# Designing an antibody Fv against a phage S-adenosyl-L-methionine hydrolase

How does an antibody grip a surface where acids, bases, glutamines and hydrophobic side chains lie close together? This largely helical site, on an S-adenosyl-L-methionine hydrolase from unclassified Caudoviricetes, poses that problem. Covering nonpolar atoms is generally favorable, but any polar group stripped of water along with them needs a new partner.

Target sequence: MQRHLIYCGLDSQAMDNDQADQLVRDLAIKHFPNGHTIHEATGRWAGAFGACDELTLIVEVWEVNGFNKPTIGRFALDYKDQAQQEAVVILTVPCESVVI

Starting Fv: VH: EVQLQQSGPELVQPGASVKISCKTSGYDFTNYIFHWVKQSHGKSLEWIGGIIRYSGKASYKQSFKDKATLTVDKSSSTAYMELNSLTSEDSAVYYCATGALLYWGQGTLVTVSA VL: DILLTQSPAILSVSPGERVSFSCRASQSIFIALHWFQQRINGSPRLLIEYASSLASGIPSRFSGSGSGTDFTLTINSVESEDIADYYCQQSLGILKTFGSGTKLEIK

The two are predicted to dock like this:
């Protein structure tokens, strides 16, 4: 079983932070209608002109039977394209889960 | 439902300019970028460029950089494409599209008389 | 620019046949590949997004596969309403590209 974390930075040339926030949430519903969790965070980068802070939404999904892997890529590319992002990071973590 | 309504057909002389409009109606969370596509008679689709609705920043395919100018009016939700210095090779149907190319206008026929 | 090469230029088939359309990218585009249908006198219509995801309202006889550089659109059982031109389009970066198209005809 794998856990996927998709880091969606909200700084965008295409829209403001509130619009990017809404876009991430709408795309998460489009691509992960069976369930997802969104974590709100702040990222920090060393930029060309000093440190940059960026509001970030981390979309978390649990992969079942491996067939969700293409959906992870589709979500990330969809957000990257619509928000004109340079990159979208996907972390994949092996895990075990129990549903009670 | 999002609908895109383009301006009507244009018959123009060589060397003139034409400005095509594309007005959106309806709501969709994905209509942040307007794309423009050329289709010459009997030929393939060719991406011209795209414009960010919010900022007005445009990106162009290199071959259209000196031919097309994209603008947007945020208050009327209308995108525009101006084609300059028209030649017979510019005769085509021009489409606008948004929503990650899910929604397309009906096309605008531009005919440049020889 | 990322070039998309579609083959063949023309497919001629009978109703009910299975047909496949090929699109090859000049560099890896992961799954950032989309398929469009255009009927005569119509605007392009999105069929498949991100290589294999069926767009809303599109019949299940359409399917897509591939990643990297090689992509395939398949119609499991062709119907007369499928007579159209089919285009692939890539969205990996800001600059978009369409393939040259494949025309589907009924023989």
């Amino acid at each position: 079983m794998q856990r996927h974390l998709i880091y969606c930075g909200l700084d965008s040339q295409a829209m403001d932070n509130d619009q990017a926030d809404q876009l991430v949430r709408d795309l998460a519903i489009k691509h992960f209608p069976n369930g997802h969790t969104i974590h709100e965070a702040t990222g920090r980068w060393a930029g060309a002109f000093g440190a940059c802070d960026e509001l970030t939404l981390i979309v978390e999904v649990w992969e079942v039977n491996g067939f969700n892997k293409p959906t992870i890529g589709r979500f990330a590319l969809d957000y990257k394209d619509q928000a004109q992002q340079e990159a979208v990071v996907i972390l994949t973590v092996p895990c075990e889960s129990v549903v009670i | 439902e999002v609908q895109l309504q383009q301006s009507g057909p244009e018959l123009v002389q060589p060397g003139a300019s034409v400005k095509i409009s594309c007005k959106t109606s309806g709501y969709d969370f994905t209509n942040y970028i307007f794309h423009w596509v050329k289709q010459s008679h009997g030929k393939s689709l060719e991406w011209i460029g795209g414009i960010i609705r919010y900022s007005g920043k445009a990106s162009y395919k290199q071959s259209f950089k000196d031919k097309a100018t994209l603008t947007v009016d945020k208050s009327s939700s209308t995108a525009y494409m101006e084609l300059n210095s028209l030649t017979s090779e510019d005769s085509a149907v021009y489409y606008c599209a948004t929503g990650a190319l899910l929604y397309w206008g009906q096309g605008t026929l531009v005919t440049v008389s020889a | 620019d990322i070039l998309l090469t579609q083959s063949p230029a023309i497919l001629s088939v009978s109703p009910g046949e299975r047909v496949s359309f090929s699109c090859r990218a000049s560099q890896s585009i992961f799954i950032a590949l989309h398929w469009f249908q255009q009927r005569i006198n119509g605007s392009p219509r999105l069929l498949i997004e991100y290589a294999s995801s069926l767009a809303s309202g599109i019949p299940s006889r359409f399917s897509g596969s591939g990643s990297g550089t090689d992509f395939t659109l398949t119609i499991n059982s062709v119907e007369s309403e499928d007579i159209a031109d089919y285009y692939c389009q890539q969205s990996l970066g800001i600059l978009k590209t369409f393939g040259s198209g494949t025309k589907l005809e009924i023989k």

All structures and binding outcomes here are computational estimates, and none has been measured. Numbering is sequential along each chain. Binder residues carry the label VH or VL, and unlabelled residues belong to the target. Each variant is built on, and compared with, the best design so far, called the reference.

## VH Y32W + VL I31L + VL A32S

In the starting design, VH Y32 in CDR-H1 rests against M15 and Q19. In CDR-L1, VL I31 covers G73, R74 and L77, while VL A32 grazes L77. For binding, this combination is predicted to be strongly detrimental.

The variant has no reliable bound arrangement, so its contacts cannot be read. A larger ring, shifted branching or a hydroxyl beside leucine could each disturb the fit.

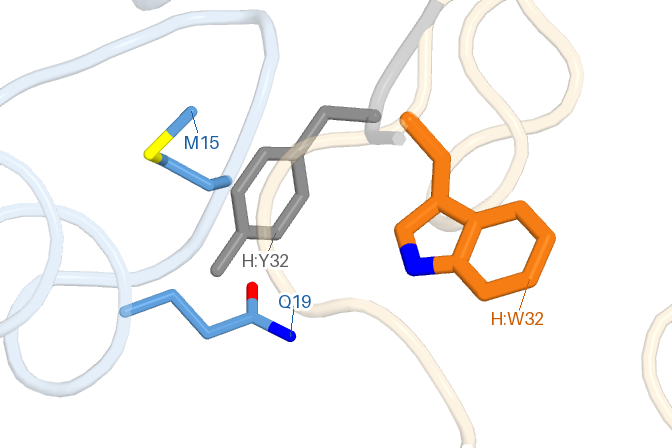
VH Y32W overlaid on the earlier design's pose, with the old side chain in gray, the new one in orange, and target M15 and Q19 in blue. In every panel, a dashed line is a polar contact in that particular model; the description keeps to bonds found in a majority of the models.

## VH I52P + VH A100K + VH L102A

VH I52 in CDR-H2 touches A14 and Q84. In CDR-H3, VH A100 just reaches Q82, and VH L102 has no consistent partner. Adding these mutations should make predicted binding tighter, and all three enter the reference.

VH K100 lies along D78 and Q82 and forms a salt bridge with D78, although it also approaches the positive K30. VH P52 keeps the A14 contact, and nearby VH S55 gains a hydrogen bond to the Q13 backbone. These gains plausibly outweigh losses such as the salt bridge from VL E49 to K30, but no single mutation can take the credit.

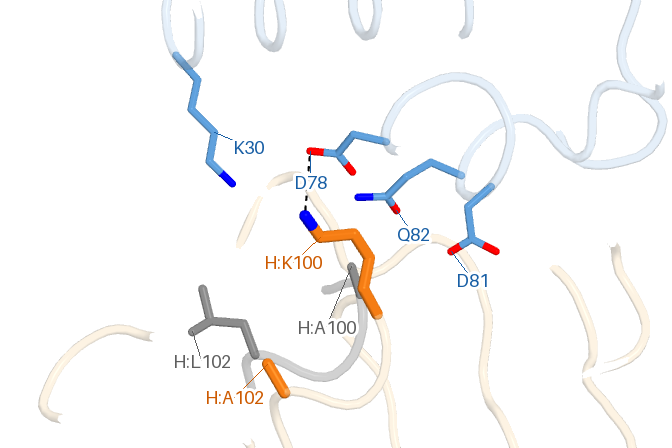
VH A100K and VH L102A with target K30, D78, D81 and Q82.

## VH P52L

The newly placed VH P52 sits against A14 in a target loop. With leucine here, the modelled interface is likely far worse than that of the reference.

Leucine reaches both A14 and Q84, but CDR-H1 loses contacts with M15, D26 and Q82. Proline's compact ring restricts the backbone and may hold a loop shape that also suits the neighboring residues.

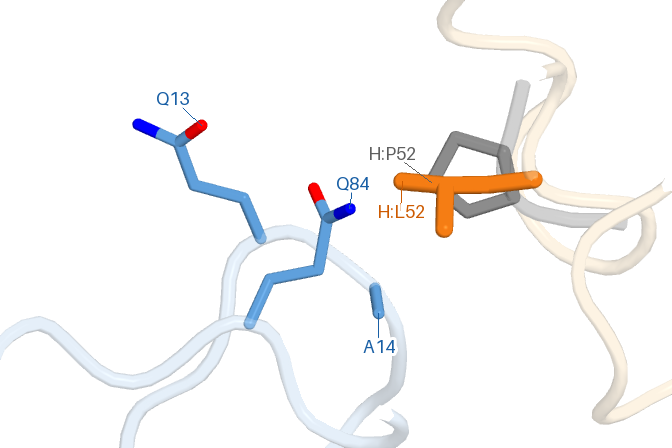
VH P52L with target Q13, A14 and Q84.

## VH P52G + VH Y54Q + VL I31V

VH P52 touches A14, its CDR-H2 neighbor VH Y54 touches Q19, and VL I31 lies over G73 and L77. The computed effect of these mutations on binding is detrimental.

VH Q54 retains Q19, but glycine and valine only brush the target, and VL F30 loses its hold on G73 and L77. Looser packing in both chains is a reasonable explanation, though the contributions cannot be separated.

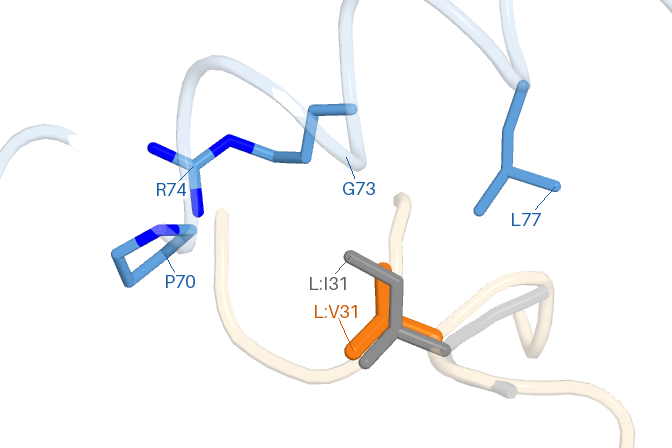
VL I31V with target P70, G73, R74 and L77.

## VH F29S

In the reference, VH F29 of CDR-H1 presses against D26, L27 and K30. Serine here is expected to tighten binding, and this variant becomes the reference.

VH S29 makes no lasting contact with the target, so new interactions do not explain the gain. One possibility is that the phenyl ring crowds the charged D26 and K30 or shields them from water. A residue can touch the target without helping.

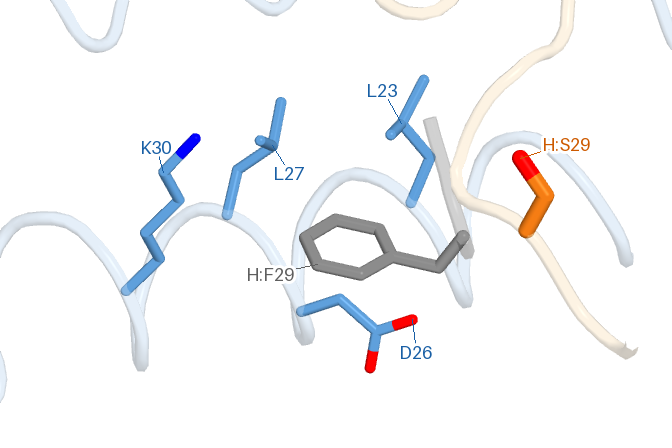
VH F29S with target L23, D26, L27 and K30.

## VL F30L

VL F30 in CDR-L1 covers G73 and L77, one helical turn apart. The predicted interface with leucine is likely worse than that of the reference.

Leucine keeps L77 but loses G73. Because glycine has no side chain, it leaves a shallow patch on the helix, which a broad, flat ring probably covers better.

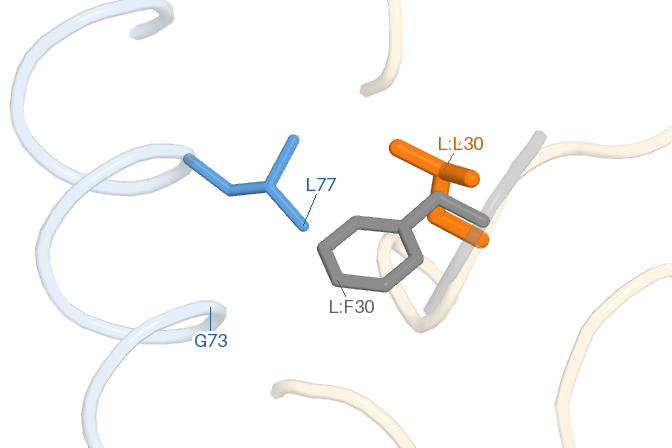
VL F30L with target G73 and L77.

## VH S59N + VL S53R + VL I94Y

VH S59 in CDR-H2 has no regular partner, VL S53 in CDR-L2 touches R74, and VL I94 in CDR-L3 touches Q84. Together, the mutations are predicted to be detrimental to binding.

VH N59 gains a hydrogen bond to Q84, while VL Y94 loses contact with that residue. VL R53 still meets R74, now placing two positive charges together. Repulsion, lost packing or both may outweigh the new bond.

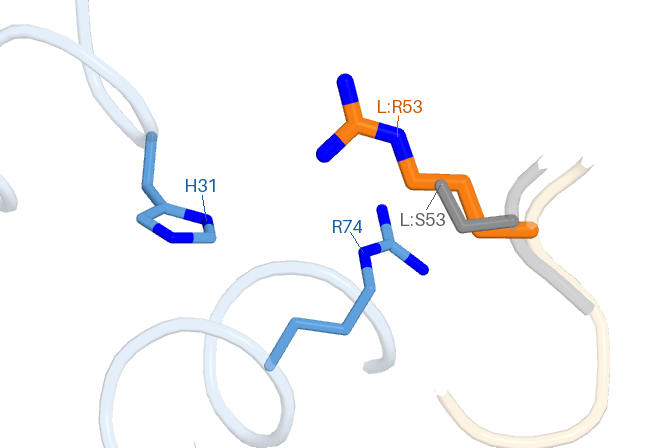
VL S53R with target H31 and R74.

## VL F30I

This mutation replaces the ring over G73 and L77 with a β-branched side chain. It should make modelled binding weaker.

Isoleucine misses G73 and scarcely reaches L77. Taken with the leucine result, this suggests that the position depends on shape and reach as well as hydrophobicity.

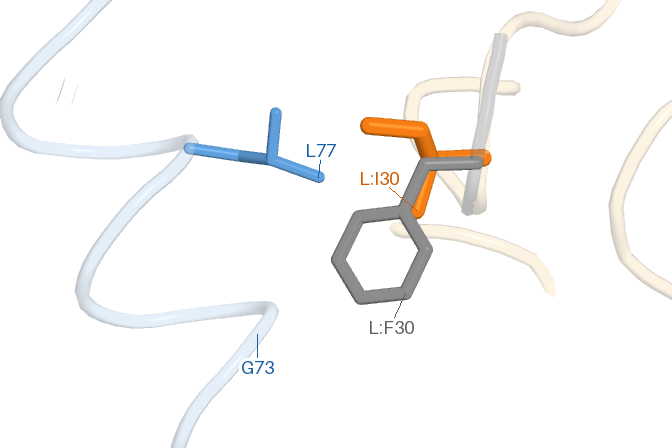
VL F30I with target G73 and L77.

## VL Y50I

VL Y50 in CDR-L2 spans R74, L77 and D78 and forms a hydrogen bond with the D78 backbone. With isoleucine, the computed interface is likely much poorer than that of the reference.

Of these contacts, only the packing against R74 survives. Tyrosine appears to suit this mixed surface because it offers both a wide nonpolar face and a polar tip.

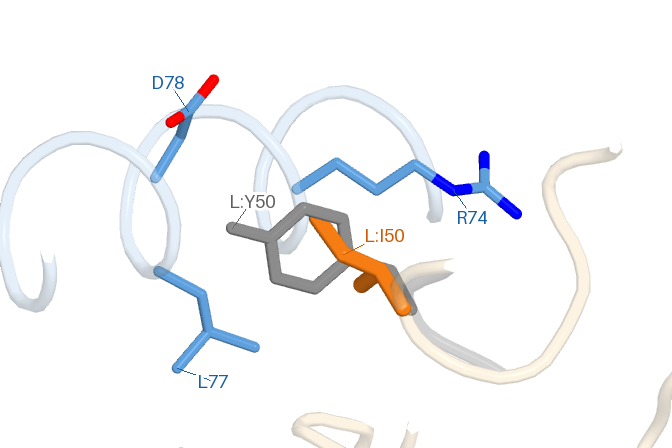
VL Y50I with target R74, L77 and D78.

## VL L92P

VL L92 in CDR-L3 uses its backbone to form a hydrogen bond with K80. Proline is predicted to be highly detrimental to binding.

That bond persists, so the local contact does not explain the drop. Farther away, VH S55 loses its backbone hydrogen bond with A14, and VL S53 leaves R74. Proline may reshape CDR-L3 enough to shift how the whole Fv sits.

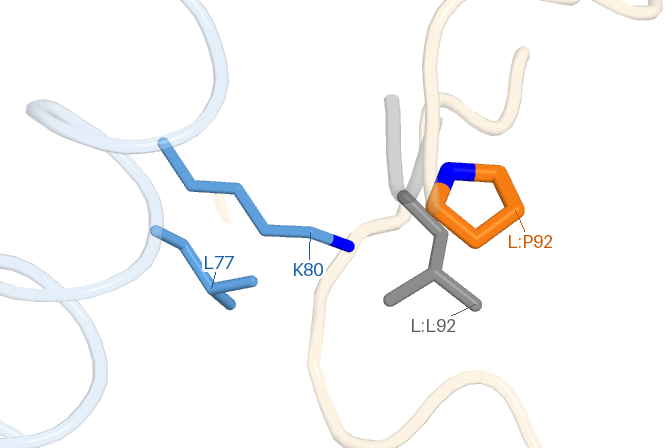
VL L92P with target L77 and K80.

## VL K96E

VL K96, also in CDR-L3, forms a salt bridge with D81. Introducing glutamate is expected to make binding far weaker.

VL E96 puts a carboxylate beside that of D81, and VH Y54 loses contact with M15. The likely cause is the exchange of an attractive charge pair for a repulsive one.

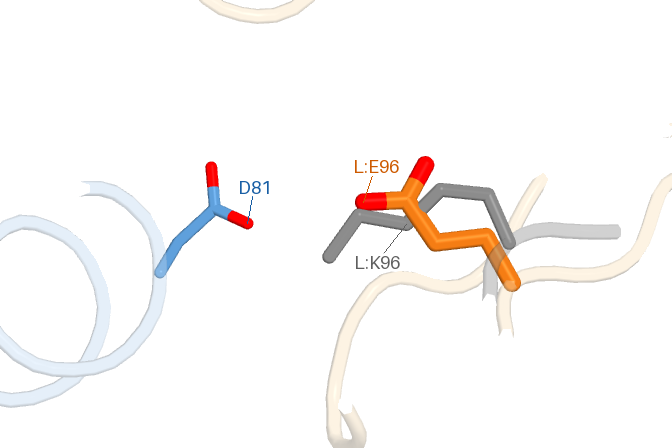
VL K96E with target D81.

## VH K100E

VH K100 pairs with D78 and touches Q82, while lying near the like-charged K30. The modelled interface with glutamate is likely worse than that of the reference.

VH E100 forms a salt bridge with K30 but sits close to both D78 and D81. The acids seem to dominate this spot, so a charge has to be judged against all of its neighbors.

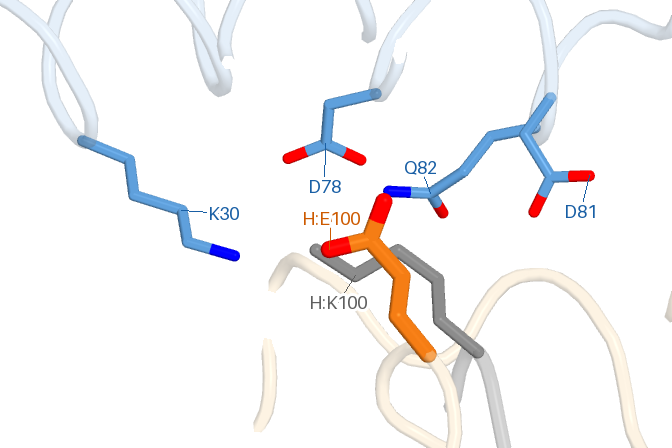
VH K100E with target K30, D78, D81 and Q82.

## VH P52W + VL Y50S + VL S91L

VH P52 meets A14, VL Y50 spans R74, L77 and D78, and VL S91 in CDR-L3 lightly touches D81. The predicted effect on binding is severely detrimental.

No dependable pose emerges. The single mutations at VH 52 and VL 50 make both positions plausible causes, while the effect of VL S91L remains unknown.

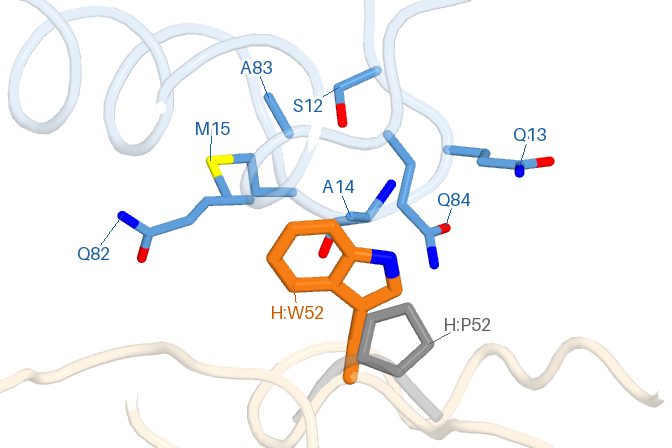
VH P52W overlaid on the earlier design's pose, with target S12 to M15 and Q82 to Q84.

## VH S59Y

VH S59 makes no sustained contact with the target. Placing tyrosine here should weaken predicted binding.

Tyrosine lies against Q84 and forms a hydrogen bond with it. However, VH Y32 loses Q82, VH Y54 loses M15, and VH S55 loses its backbone bond with A14. The variant containing VH S59N shares the first two losses, which suggests that engaging Q84 from here may displace other VH contacts.

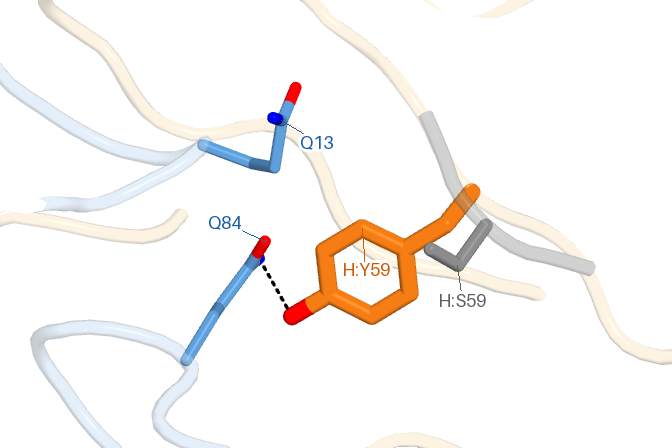
VH S59Y with target Q13 and Q84.

## VH I33L + VH P52F + VL I94L

VH I33 in CDR-H1 contacts Q82 and Q84, VH P52 contacts A14, and VL I94 contacts Q84. This variant's computed interface is likely far worse than that of the reference.

Its placement is too uncertain to assign contacts. Crowding at VH 52 would agree with the leucine and tryptophan variants, but altered branching at the other two positions may also matter.

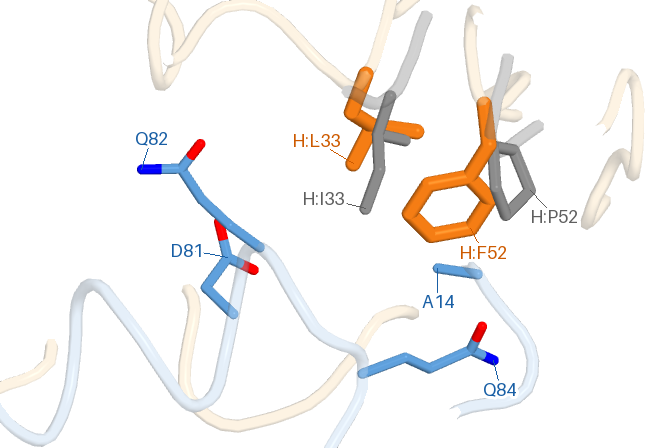
VH P52F and VH I33L with target A14, D81, Q82 and Q84.

## VH Y32G + VL F30G + VL S53G

VH Y32 lies against M15, L23 and Q82, VL F30 against G73 and L77, and VL S53 against R74. For binding, the three glycines are predicted to be very detrimental.

Again, no trustworthy pose is available. Losing two aromatic rings probably removes useful packing, and glycine may also loosen the loops.

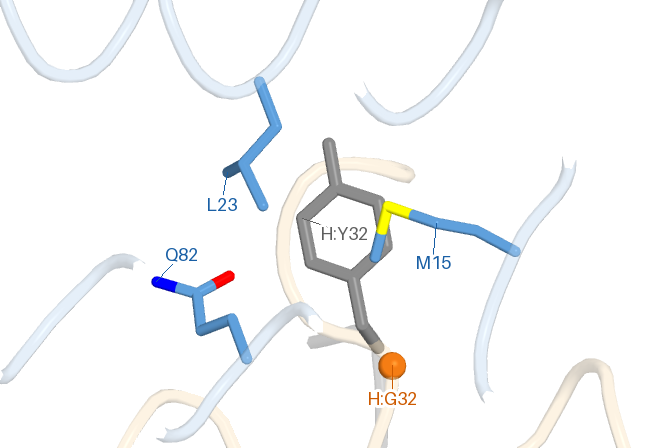
VH Y32G with target M15, L23 and Q82.

## The final design

The best design carries VH F29S + VH I52P + VH A100K + VH L102A, with VL unchanged. It is predicted to bind far better than the start, and its interface is modelled with moderate confidence.

Final Fv: VH: EVQLQQSGPELVQPGASVKISCKTSGYDSTNYIFHWVKQSHGKSLEWIGGIPRYSGKASYKQSFKDKATLTVDKSSSTAYMELNSLTSEDSAVYYCATGKLAYWGQGTLVTVSA VL: DILLTQSPAILSVSPGERVSFSCRASQSIFIALHWFQQRINGSPRLLIEYASSLASGIPSRFSGSGSGTDFTLTINSVESEDIADYYCQQSLGILKTFGSGTKLEIK

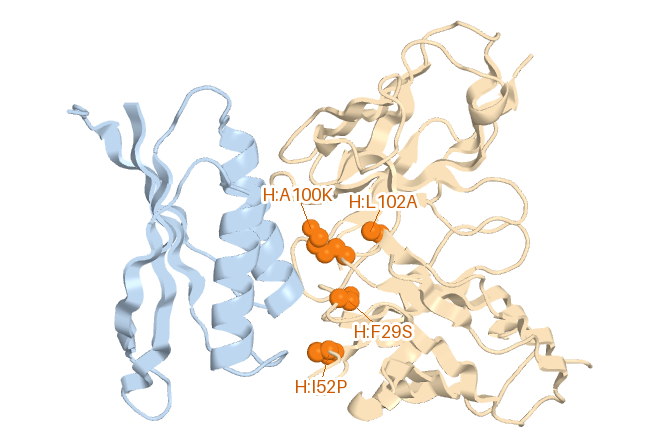
The final complex, with the target in pale blue, the binder in pale orange and side chains that differ from the start as orange spheres.

## What this target wants from a binder

Along the target helix from G73 to Q82, the predictions favor aromatic packing and positive charges facing the acids. VL F30 covers G73 and L77 alongside VL I31, and VL Y50 combines packing with a hydrogen bond. Lysines at VH 100 and VL 96 pair with D78 and D81, respectively.

At the target loop around A14, they favor a compact proline at VH 52, with VH S55 bonding to the target backbone. VH Y32 and VH Y54 cover M15, and VH I33 and VL I94 meet Q84, although no variant tests any of these four alone. Small serines fare better than the alternatives tried at VH 29 and VH 59.

The predictions argue against acids facing D78 or D81, aliphatic replacements for the rings at VL 30 and VL 50, bulk at VH 52 and proline at VL 92.